# Designing a nanobody against a DUF4183 protein

The target is a DUF4183 domain-containing protein from Bacillaceae.

Target sequence: MPAELIKLVLSASNTVSGDVNVSTVTDVAPIASRYAANVTALMILGGNTTIPATSFRDDNGNSLAAGGLPVPNTETVVNVYVNGVLQQGGLSTLSANNLLIRASILLGAPVVLEYLNFSNVTSASTATNTLAVDTVIDT

Starting nanobody, numbered sequentially: QVQLQESGGGLVEAGGSLRLSCLGSGLIFSINIMGWFRQAPGKEREFVASIFSDPGITNYADSVKGRFTISRDNAKNTVYLQMSSLKPEDTAVYYCAGDTPEDPTVWGQGTQVTVSS

Every structure and binding outcome described here is predicted by computer, and none is measured.

## The loops around target Leu42 and Pro52

What happens with I33L/F52Y/D99T/P101I? In the binder, Ile33 lies against target Leu42, Met43 and Pro52, Phe52 covers target Thr50 and Pro52, Asp99 hydrogen-bonds to target Thr40 and contacts Leu42, and the Pro101 backbone bonds to target Arg57. Predicted affinity is far lower, and the model cannot place the binder reliably. Disturbing all three loops together may be too much, so the start remains the working design.

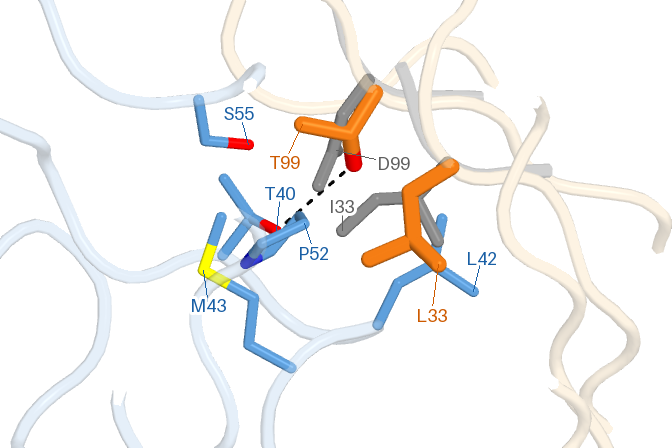
I33L and D99T near target Thr40, Leu42, Met43 and Pro52, with old side chains gray, new ones orange and target residues blue. Each close-up shows one of several predicted models, with close polar atoms joined by dashes; only those that persist from model to model count as bonds in the text.

How does I33V/S50R/A97I/D99A fare? Besides Ile33 and Asp99, it replaces binder Ser50, which grazes target Leu42, and Ala97, which rests against it. This design is much less likely to bind, by the model. Arg50 bonds to the backbone of target Leu42 and Met43, but the pose shifts, and the hydrogen bonds to target Thr40, Thr54 and Arg57 disappear. The new contacts apparently cannot repay those losses.

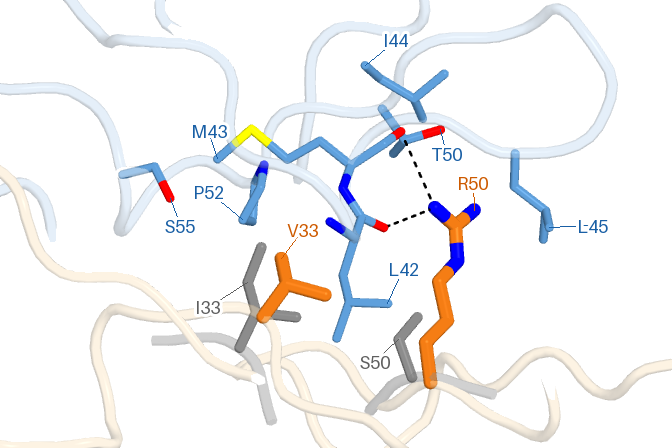
I33V and S50R near target Leu42, Met43, Leu45 and Pro52.

And P55I/A97E, where binder Pro55 brushes target Asn97 and binder Ala97 meets target Leu42? Predicted affinity is far lower, with no dependable pose. Burying a carboxylate against leucine is a plausible cause, though the mutations are not separated.

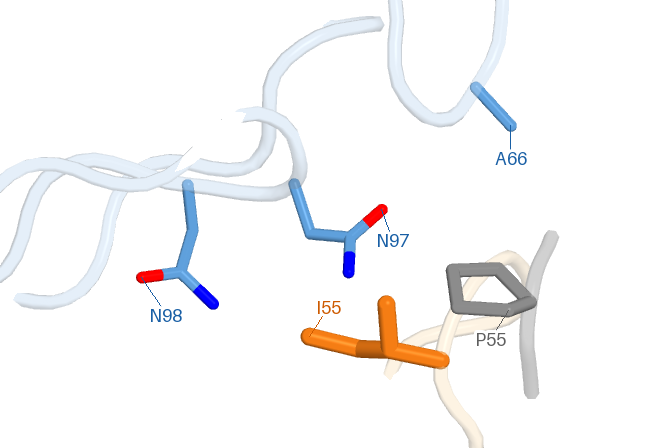
P55I near target Ala66, Asn97 and Asn98.

## The surface around target Thr54 and Thr40

What comes of N32T/D103N? Binder Asn32, in CDR1, touches target Thr54 and bonds to its backbone, while Asp103, in CDR3, has no steady partner. Predicted affinity is higher, and this becomes the working design. Thr32 contacts target Thr54 and Ser55 and hydrogen-bonds to Ser55, whereas Asn103 still has no partner. Threonine's compact pairing of methyl and hydroxyl may suit these small polar neighbors, though either mutation could contribute.

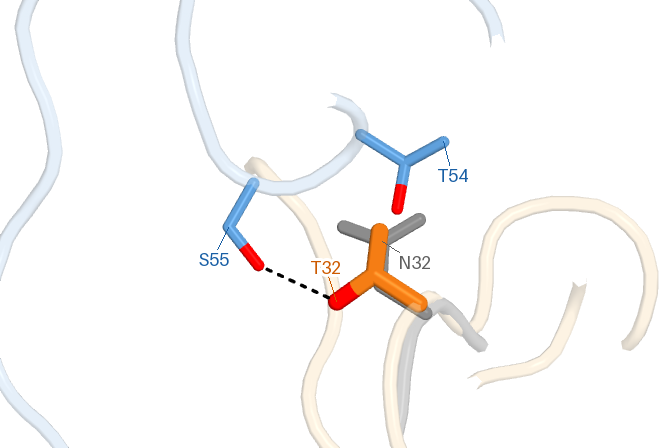
N32T beside target Thr54 and Ser55.

What about G35R/D54R/P101Q/N103S? Binder Gly35 skims target Leu42, Asp54 rests on target Ala66, Pro101 now only brushes target Thr54, Arg57 and Ser63, and Asn103 is unengaged. By the model, binding is much less likely, and no reliable complex forms. One suspect is Arg35, a long charged side chain where glycine had none.

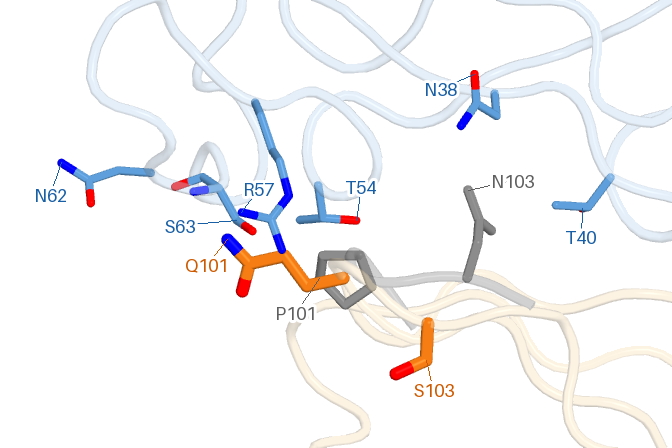
P101Q and N103S, overlaid on the earlier design's pose, near target Asn38, Thr54, Arg57 and Ser63.

Where does N59M/D99Q lead? Binder Asn59 lightly touches target Leu45, and Asp99 holds its hydrogen bond to target Thr40. Predicted affinity is much lower. Met59 settles against Leu45 and binder Ser50 gains a bond to the Leu42 backbone, but Gln99 loses the Thr40 bond and the Leu42 contact. Binder Thr32 also loses its Thr54 contact and Ser55 bond. Aspartate's short reach and charge may help position the whole interface.

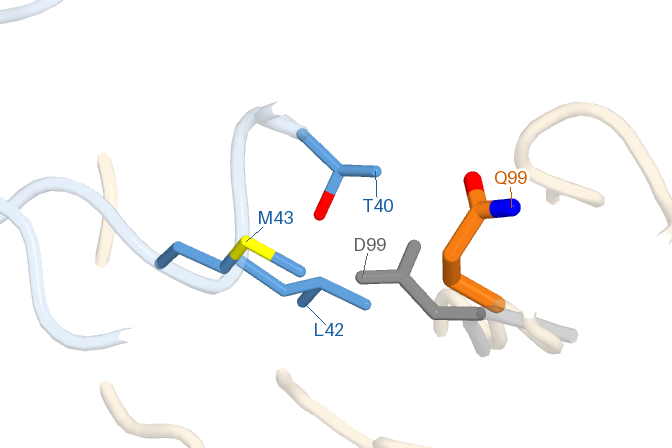
D99Q near target Thr40, Leu42 and Met43.

What does F52L/S53G do to CDR2? Binder Phe52 covers target Thr50 and Pro52, and Ser53 grazes target Thr54. The design is far less likely to bind, by the model, which finds no convincing placement. Leucine lacks the flat ring that fits well against proline, and glycine may loosen the loop.

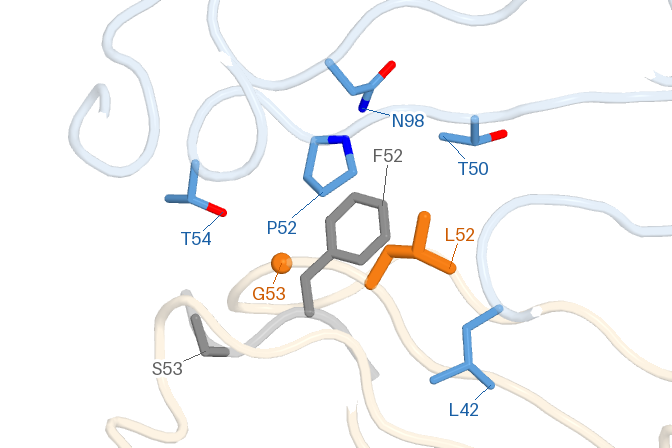
F52L and S53G near target Thr50, Pro52 and Thr54.

## CDR3 and its neighbors

How does S30T/M34E/P101R/P104E compare? Binder Ser30 and Pro104 have no steady contacts, Met34 skims target Leu42, and Pro101 brushes target Thr54, Arg57 and Ser63. Predicted affinity is higher, and all four mutations join the working design. Arg101 contacts target Ser63 and bonds through its backbone to target Arg57. Binder Asn103 now touches target Asn38 and bonds to the backbones of Asn38 and Ser55, while Thr30, Glu34 and Glu104 add no contacts. Removing two prolines may let CDR3 settle against the target, although no mutation is tested alone.

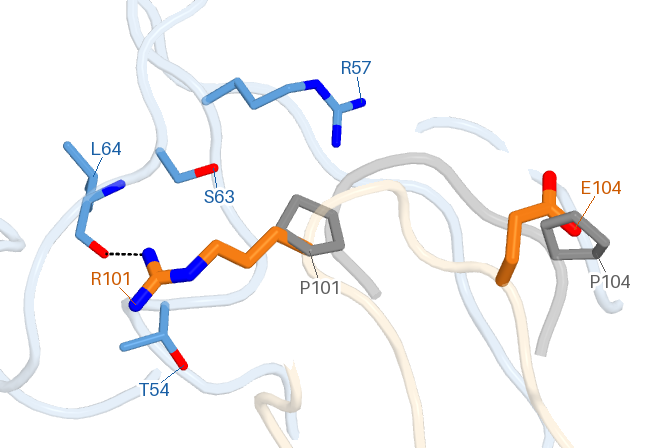
P101R and P104E near target Thr54, Arg57 and Ser63.

What follows from I33R/G35E/F52L/D99Y? Binder Ile33, Gly35 and Asp99 all border target Leu42, with Asp99 bonded to Thr40, while Phe52 spans target Thr50, Pro52 and Asn98. Predicted affinity is far lower, and the pose is unresolved. Charges crowd a nonpolar patch while the ring at 52 and the aspartate at 99 are removed, and any of these could be responsible.

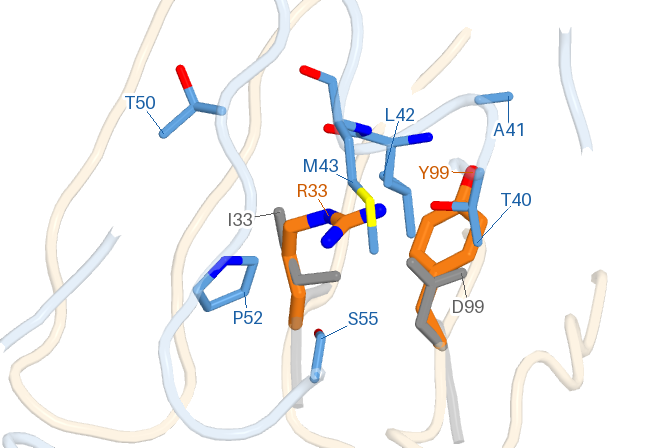
I33R and D99Y, overlaid on the earlier design's pose, near target Thr40, Leu42 and Pro52.

What is the effect of G35A/G98I/R101E/N103T? Both binder glycines graze target Leu42, Arg101 meets target Arg57 and Ser63, and Asn103 bonds to target Asn38 and Ser55. The model makes this design less likely to bind. Ala35 gains contact with Leu42, which Ile98 only skims. Glu101 keeps the backbone bond to Arg57 but loses Ser63, and Thr103 loses the bonds asparagine made. The amide at 103 may matter more than the added nonpolar contact.

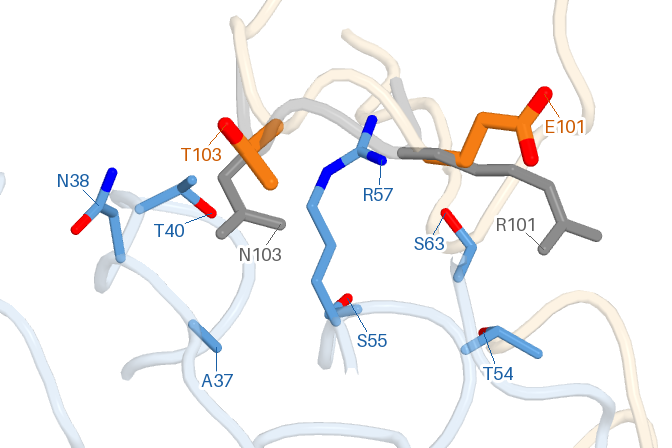
R101E and N103T near target Asn38, Ser55, Arg57 and Ser63.

And E102W/T105L, given that binder Glu102 brushes target Arg57 and Thr105 brushes target Thr40 and Leu42? Predicted affinity is lower. Leu105 sits more firmly against Leu42, and Trp102 remains marginal. The contacts do not explain the decline.

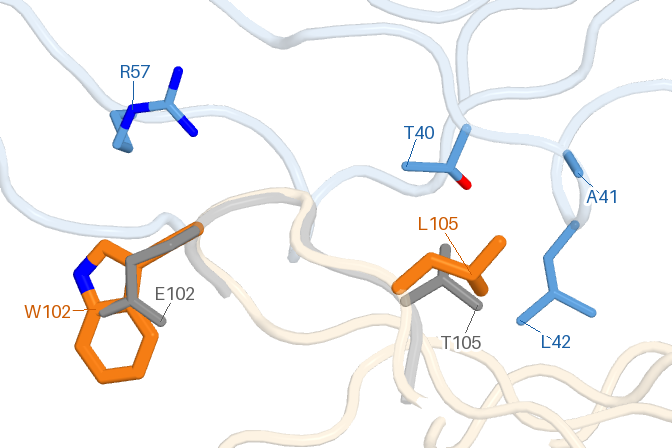
T105L and E102W near target Thr40, Leu42 and Arg57.

How does G35R/F52L/N59F/N103Q turn out? Binder Gly35 and Asn59 lightly touch target Leu42 and Leu45 respectively, Phe52 covers target Thr50, Pro52 and Asn98, and Asn103 bonds to the target backbone. Binding is much less likely, by the model, and no trustworthy pose emerges. Arg35 and Leu52 have each appeared in earlier designs that lost their pose, which casts suspicion on both.

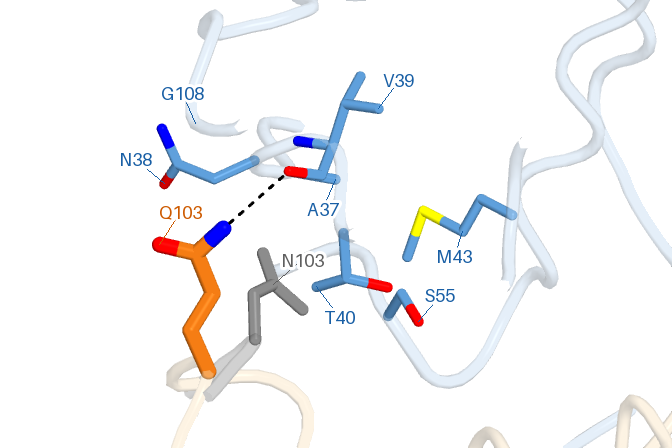
N103Q near target Asn38, Thr40 and Ser55.

## The rim near target Asn97 and Arg57

What does I28V/P55D bring? Binder Ile28 has no steady partner, and Pro55 now rests on target Asn97. Predicted affinity is about the same, so the working design stays. Val28 makes no contact, Asp55 only grazes Asn97, and binder Arg101 loses its bond to target Arg57. These contacts seem to contribute little.

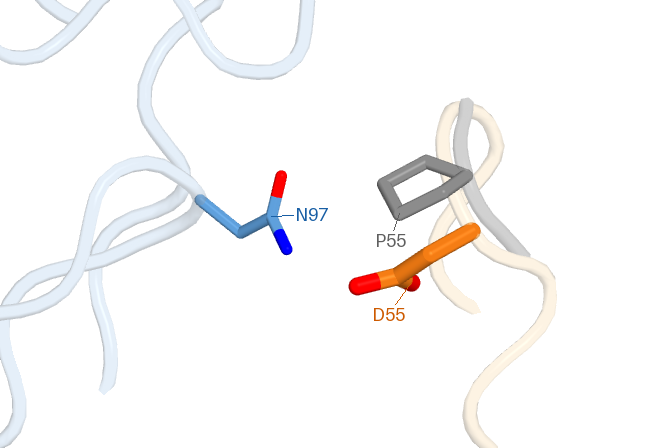
P55D beside target Asn97.

What if the pair is F29S/P55D, combining the same Pro55 mutation with one at the unengaged binder Phe29? The design is about as likely to bind, by the model. Ser29 finds no partner, and the Asn97 contact again fades along with the Arg57 bond. Position 29 probably lies outside the binding surface.

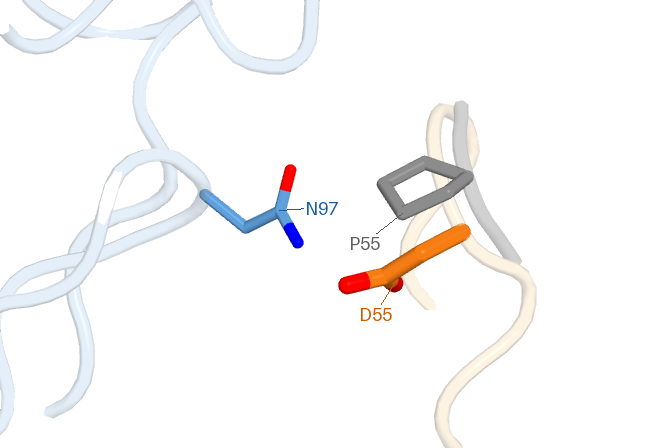
P55D and the neighboring target Asn97.

And P55D/T58L, where binder Pro55 meets target Asn97 and Thr58 has no lasting contact? Predicted affinity is essentially unchanged. Asp55 brushes target Asn97 and Asn98, and Leu58 stays unengaged. Three similar results suggest that this edge accepts aspartate as readily as proline.

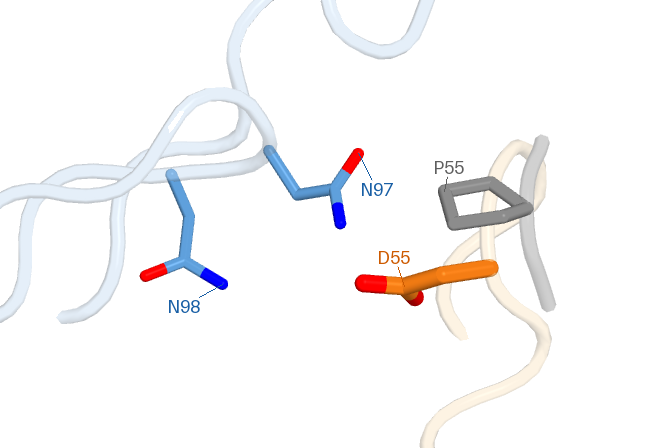
P55D near target Asn97 and Asn98.

Where does S53M/E102R stand? Binder Ser53 now has no steady contact, and Glu102 skims target Arg57. By the model, the likelihood of binding hardly moves. Met53 is unengaged and Arg102 remains marginal, while binder Pro55 and Arg101 lose their links to target Asn97 and Arg57. Tolerance of the charge reversal argues against an important salt bridge at 102.

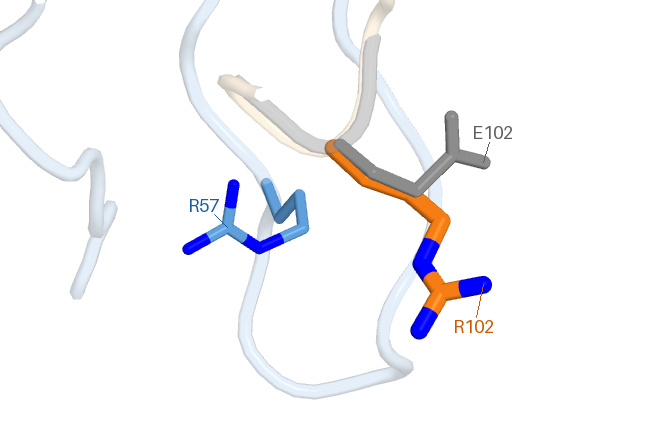
E102R beside target Arg57.

What about I57M/E102R, with binder Ile57 brushing target Asn97 and Asn98, and Glu102 brushing target Arg57? Predicted affinity stays level. Met57 grazes target Thr50 and Asn98, Arg102 stays peripheral, and the Arg101 backbone bond is lost again. Exchanging one glancing contact for another seems to matter little.

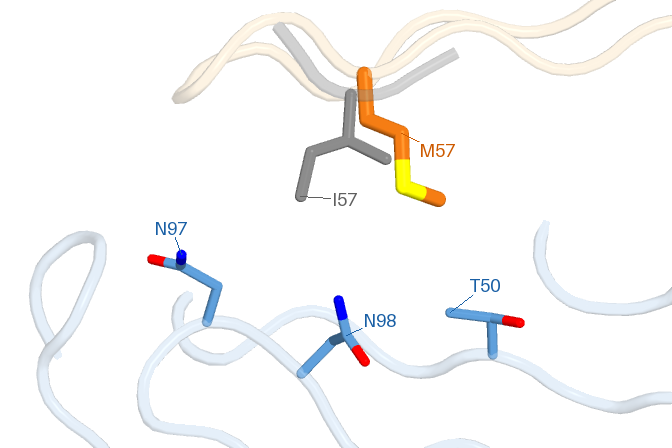
I57M near target Thr50, Asn97 and Asn98.

## What this target wants

The best design carries S30T/N32T/M34E/P101R/D103N/P104E. Its interface is modelled with confidence, and its predicted affinity is far higher than that of the start.

Final sequence: QVQLQESGGGLVEAGGSLRLSCLGSGLIFTITIEGWFRQAPGKEREFVASIFSDPGITNYADSVKGRFTISRDNAKNTVYLQMSSLKPEDTAVYYCAGDTRENETVWGQGTQVTVSS

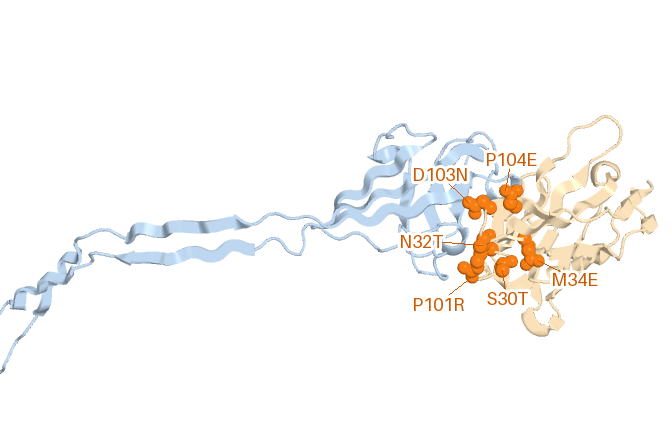
The final complex, with the target pale blue, the binder pale orange and side chains that differ from the start as orange spheres.

The predictions favor a nonpolar center. Binder Ile33, Phe37 and Ala97 gather around target Leu42, Phe47 meets target Leu45, and the Phe52 ring covers target Thr50 and Pro52.

Around that center they favor short polar side chains: binder Asp99 for target Thr40, Thr32 for target Ser55, and Asn103 for the backbones of target Asn38 and Ser55. They also favor CDR3 with arginine at 101 and glutamate at 104 in place of prolines, although the backbone bond to target Arg57 appears dispensable. Binder positions 28, 29, 55, 57 and 58 tolerate the substitutions tried.

The predictions argue against large or charged residues at binder positions 33, 35 and 97, and against replacing Phe52, Asp99 or Asn103. These warnings all come from combined mutations, so they are patterns and do not establish single causes. Extra contact with target Leu42 or Leu45 never raises predicted affinity in designs that also give up the surrounding hydrogen bonds.